Student: How does a nanobody grip a surface where acidic side chains, which like to stay in water, lie among aromatic and aliphatic ones, which prefer burial? That is the problem at this largely helical site on DNA-entry nuclease.

The target sequence is: MRETKQRRKVLDENDRMDGITFDKLGRMNYHPDFHTNHKSRMSLDEIIYMCKYYEIDGPRTISFAIGRTEHTVMSKVYLLRKAGNFEKYKFMTDDEWLELIS

The starting nanobody is: QVQLVETGGGLVQAGGSLRLSCATSGFVSRFNTRGWYRQAPGKERELVASITAFGVTNYADSVKGRFTISRDNAKNTISLEMNSLKPDDTAVYYCNIKPRLGSPDENWGQGTQVTVSS

Tutor: It has to cover nonpolar surface without stranding polar groups. Every structure and binding effect here is inferred by computation, not observed. Numbering runs sequentially along each chain, with no antibody scheme. All mutations are in the binder, whose starting design, our first running best, has no reliable predicted pose.

Student: How is binding affected by R100L, in the CDR3 loop?

Tutor: It isn't, really, in the prediction. Leucine replaces a positive charge with hydrocarbon, and the binder still has no dependable placement.

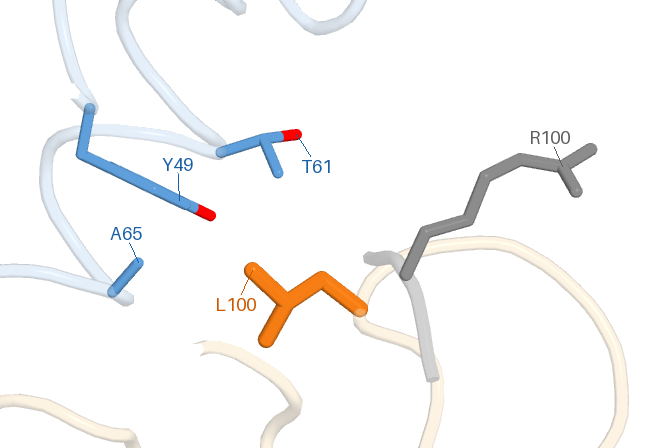
R100L near target Y49, T61 and A65, with the old binder overlaid on the new pose, the old side chain gray, the new one orange and target residues blue. Throughout, dashed lines are the polar contacts of just the one model drawn; only those that persist from model to model count as bonds in the text.

Student: True or false: G102R, also in CDR3, changes binding very little.

Tutor: True, as modelled. Arginine can pair with acids, but adding it here produces no settled pose.

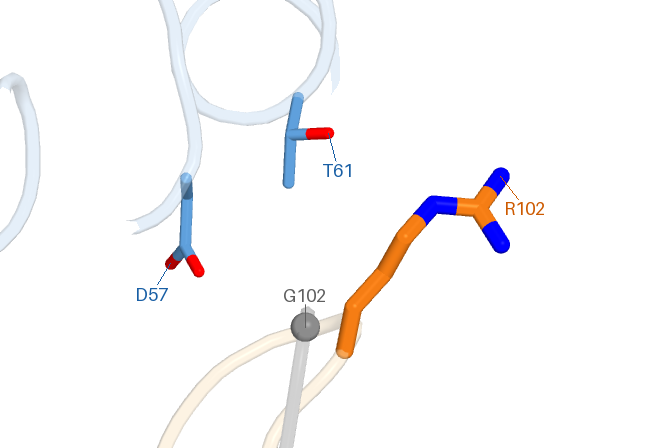
G102R with target D57 and T61.

Student: Evaluate L101M, between those two positions: better binder, worse binder, or equivalent?

Tutor: Equivalent, by prediction. A branched hydrophobic side chain becomes a more flexible one, and the docking stays uncertain.

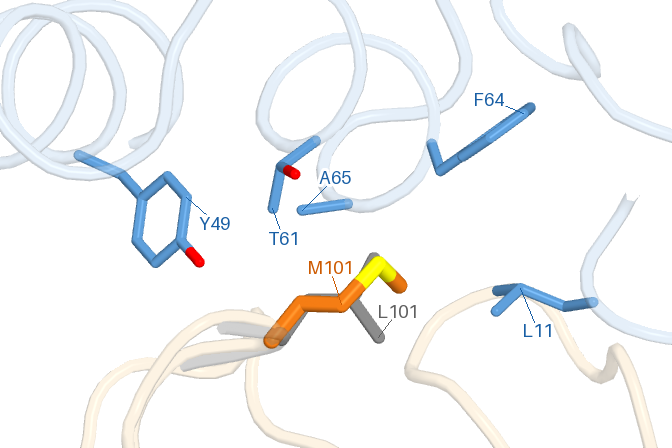
L101M among target Y49, T61, F64 and A65.

Student: Does G102Q compromise binding relative to the running best?

Tutor: No, it is predicted to match it. Glutamine offers a neutral amide for hydrogen bonds, but no partner can be assigned.

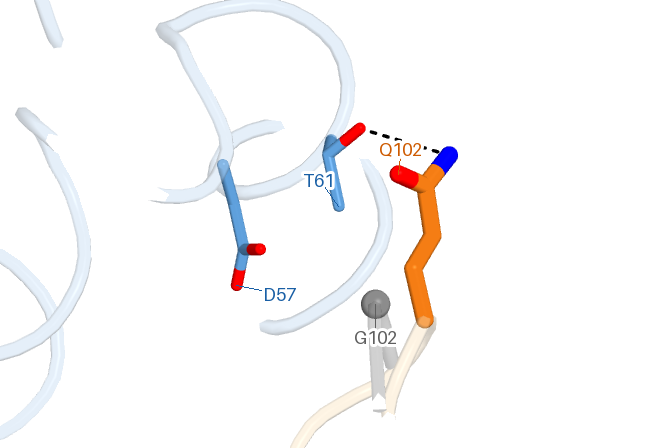
G102Q beside target D57 and T61.

Student: What does R100G do to binding?

Tutor: Very little, computationally. The pose remains unresolved, and losing the whole side chain suggests that this arginine contributes little in the starting design.

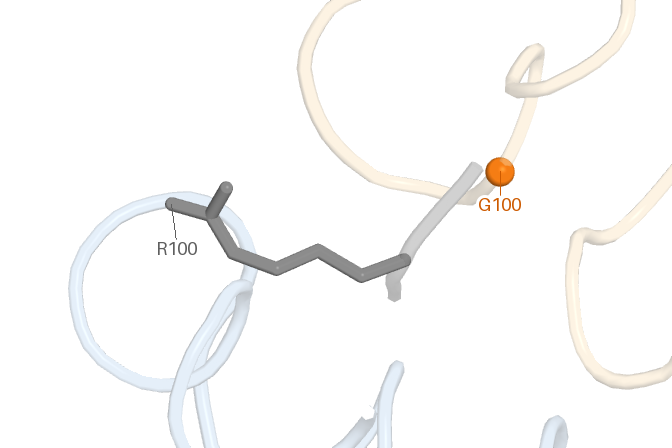
R100G, with the old binder overlaid on the new pose and no target residue near enough to draw.

Student: True or false: G102Y leaves binding much as it is.

Tutor: True, in the model. An aromatic ring in place of flexible glycine doesn't anchor the loop either.

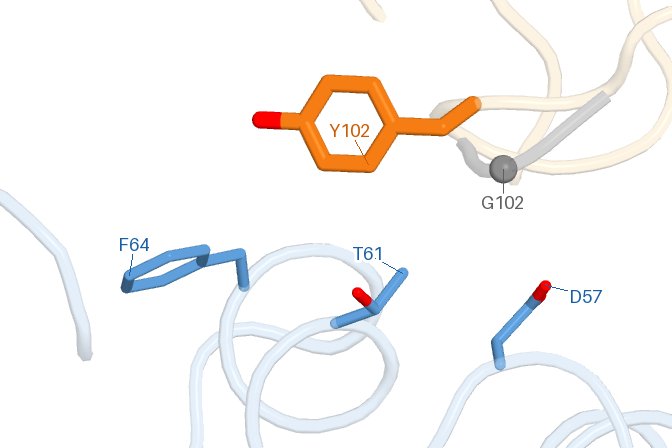
G102Y with target D57, T61 and F64.

Student: Take F27Y and F31R in CDR1, together with L101T. Better, worse, or equivalent?

Tutor: Equivalent in predicted binding. All three make hydrophobic positions more polar, without yielding a clear pose. Their separate effects could be small or could cancel.

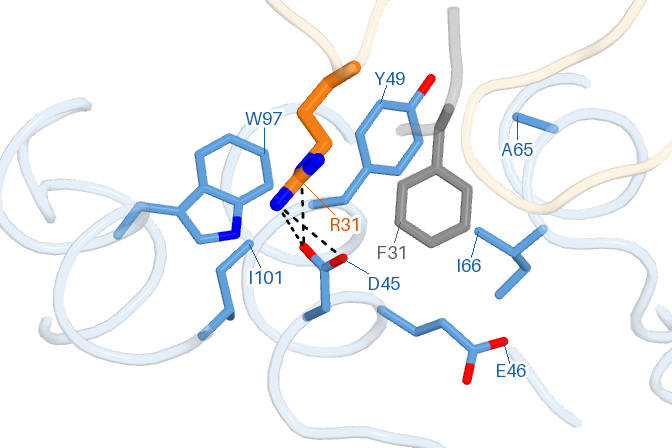
F31R amid target D45, E46, Y49, I66 and W97.

Student: Does combining F54W in CDR2 with R100P and G102S compromise binding?

Tutor: Yes, it is predicted to. Tryptophan enlarges the ring, while proline and serine restrict the CDR3 backbone. With no trustworthy contacts, the loss can't be traced to any one of them.

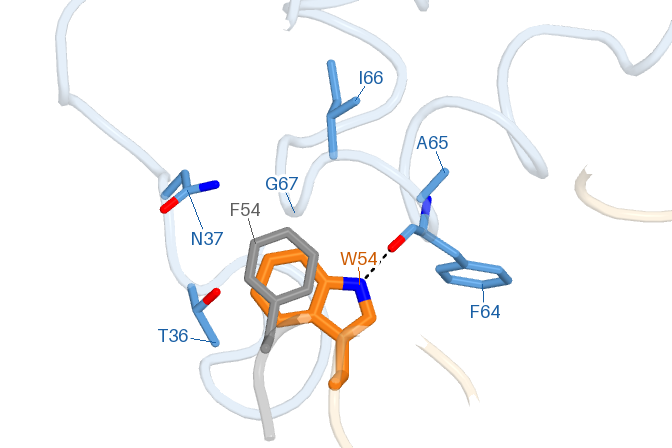
F54W near target N37, F64, I66 and G67.

Student: How is binding affected by R100V?

Tutor: Negatively, the prediction says. Since leucine and glycine are tolerated, valine's branching next to the backbone may suit the loop poorly, but there is no firm pose to confirm that.

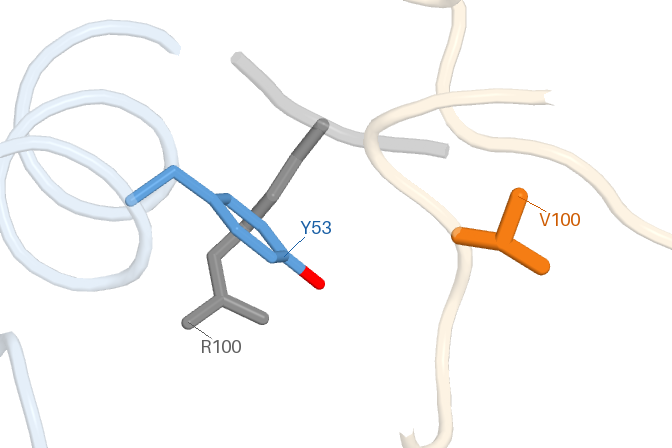
R100V near target Y53, with the old binder overlaid on the new pose.

Student: True or false: S29Y in CDR1, with R100W and G102N, changes binding very little.

Tutor: False; predicted binding deteriorates. The design gains two large rings and an amide but no definite placement, so contacts don't explain the decline.

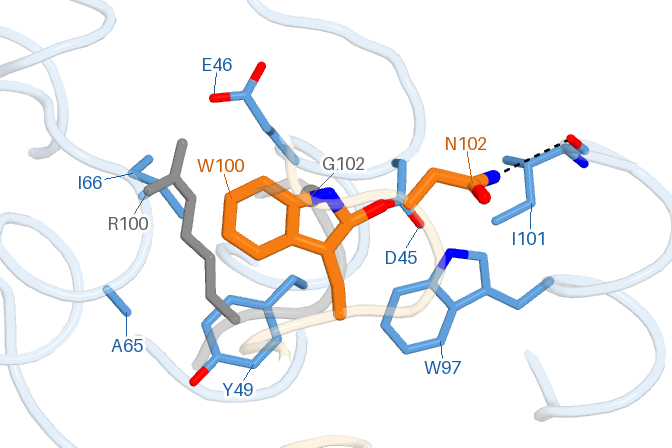
R100W and G102N near target D45, Y49 and W97, with the old binder overlaid on the new pose.

Student: How would you evaluate S29Q, R30E and F31E together?

Tutor: A worse binder, as computed. A more negative CDR1 might be repelled by the target's acids, though that is conjecture without a reliable pose.

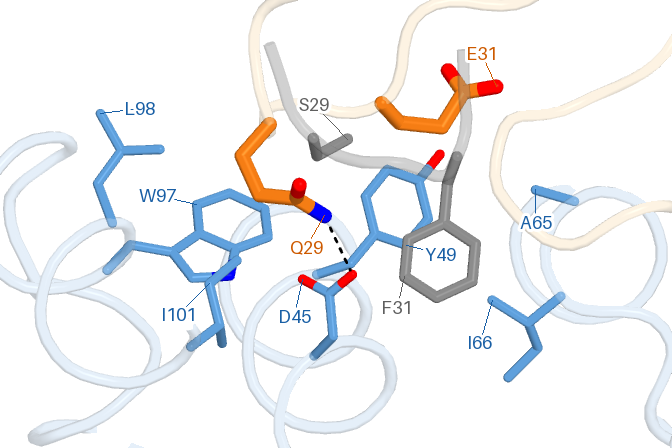
F31E and S29Q with target D45, Y49, W97 and L98.

Student: Does G102S alone compromise binding?

Tutor: No, its predicted binding matches that of the starting design, still the running best. Like arginine, glutamine and tyrosine here, small polar serine leaves the docking undetermined.

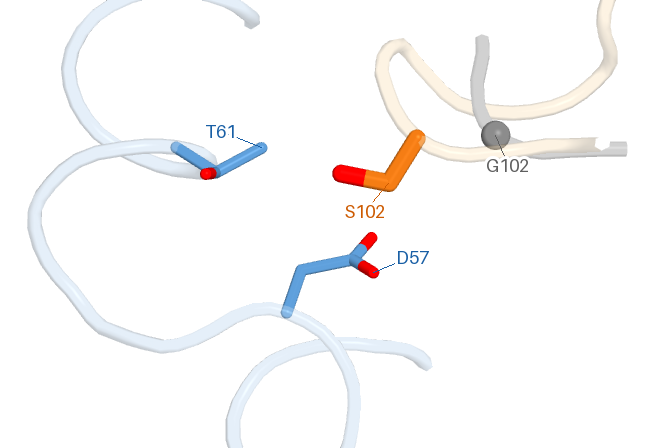
G102S beside target D57 and T61.

Student: How does F54M affect binding?

Tutor: Positively, in the prediction, and this design becomes the running best. A credible pose appears, with binder M54 against target I66 and G67, where a helix gives way to a loop. Flexible methionine may fit that spot more easily than a rigid ring.

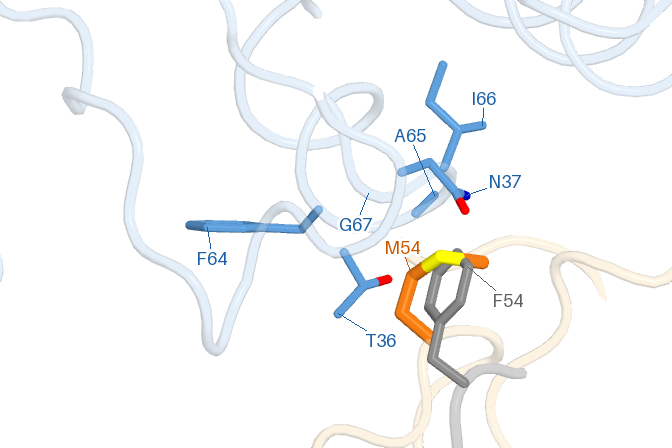
F54M near target N37, F64, I66 and G67.

Student: True or false: with M54 carried forward, R30Y changes binding very little.

Tutor: False; modelled binding deteriorates sharply. Binder R30 hydrogen-bonds to target S43 and lies against target D45, forming a salt bridge. Tyrosine cannot supply that charge, which may be why this design loses its defined pose.

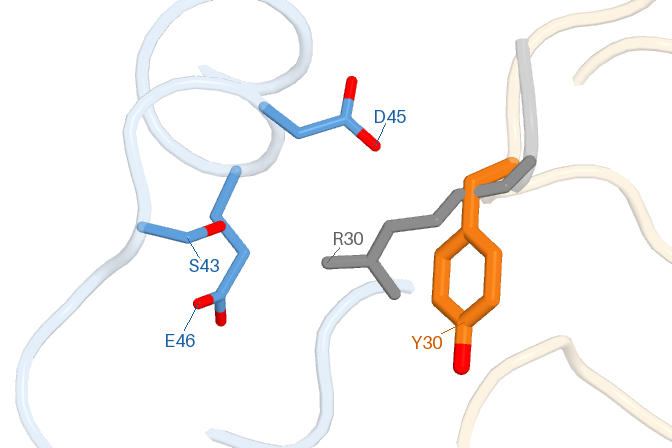
R30Y with target S43, D45 and E46.

Student: Evaluate F31N against the running best: better, worse, or equivalent?

Tutor: Far worse, by prediction. Binder F31 rests against target D45, E46, Y49 and I66. Small, polar asparagine probably cannot cover that surface, and the placement becomes uncertain.

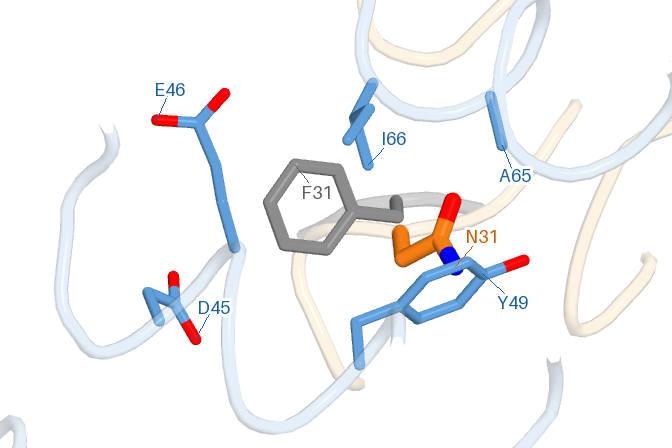
F31N overlaid on the earlier pose, with target D45, E46, Y49 and I66.

Student: Do S29G, F31N and L101I together compromise binding?

Tutor: Yes, severely in the model, and no reliable pose survives. In the running best, binder S29 touches target W97, while binder L101 meets target T61 and A65 and hydrogen-bonds through its backbone to target Y49. F31N is very damaging alone, so we can't tell what trimming serine or reshaping leucine adds.

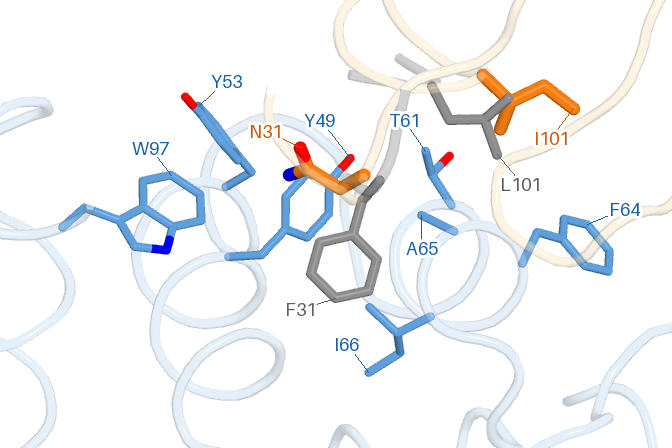
F31N and L101I overlaid on the earlier pose, with target Y49, T61, A65 and I66.

Student: How is binding affected by F31H?

Tutor: Very negatively, as predicted, and the pose again becomes unclear. Histidine keeps an aromatic ring but is smaller and more polar, suggesting that phenylalanine's hydrophobic bulk matters.

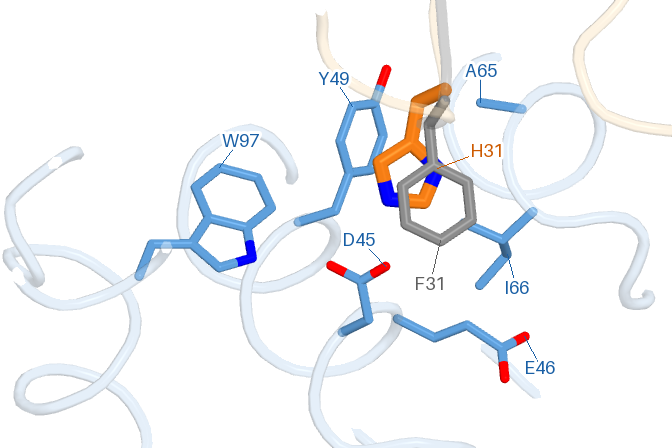
F31H overlaid on the earlier pose, with target D45, E46, Y49 and I66.

Student: True or false: V28I in CDR1, with R30Y and the reversion M54F, changes binding very little.

Tutor: False; predicted binding improves greatly, and all three are kept. The pose shifts. Binder Y30 gives up arginine's salt bridge and its bond to target S43, but hydrogen-bonds to target D45 and lies against D45, W97, L98 and I101. Binder F54 covers target D45, E46, Y49 and I66, the patch that binder F31 occupies in the earlier pose. F31 gains contact with target W97, and binder T52 now touches target A65 and hydrogen-bonds to its backbone. Binder F27 lets go of target D94, W97 and L98. Neither valine nor isoleucine at binder position 28 makes a lasting contact.

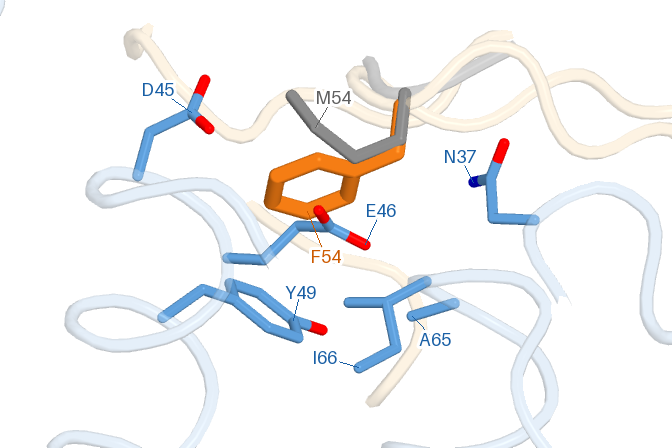
M54F among target D45, E46, Y49 and I66, with the old binder overlaid on the new pose.

Student: Which design is best overall, and which mutation deserves the credit?

Tutor: That last design, predicted to bind far better than the start, with moderate confidence in its interface: QVQLVETGGGLVQAGGSLRLSCATSGFISYFNTRGWYRQAPGKERELVASITAFGVTNYADSVKGRFTISRDNAKNTISLEMNSLKPDDTAVYYCNIKPRLGSPDENWGQGTQVTVSS

It differs from the start only by V28I and R30Y. Neither appears alone on the starting sequence, so the credit can't be divided. R30Y is very harmful as a single mutation in the M54 design, so its value seems to depend on the surrounding residues and the pose.

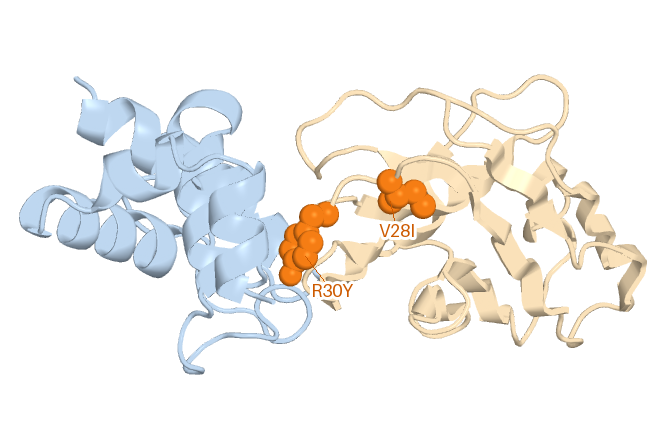
The whole final complex, with the target pale blue, the binder pale orange, and the changed side chains I28 and Y30 as orange spheres.

Student: So what does this target want from a binder?

Tutor: The predictions favor aromatic side chains at binder positions 30, 31 and 54. Y30 appears to suit the mixed chemistry, offering a hydrogen bond to target D45 and a ring to W97, L98 and I101. Binder F31 meets target Y49, Y53 and W97, and binder F54 covers the patch around target Y49 and I66.

Around those rings, they favor aliphatic side chains, with binder V56 on target I66 and G67, and binder L101 on target T61, F64 and A65. Polar groups have specific partners: binder T52 bonds to the backbone of target A65, and binder R100, seemingly dispensable at the start, lies along target Y49 and Y53 and forms a salt bridge with D57.

On the evidence of the earlier designs, the predictions disfavor asparagine or histidine at binder position 31, valine at 100, and possibly an acidic CDR1. They also suggest choosing positions 28, 30 and 54 together, since a residue that is costly in one setting can belong to the best design in another.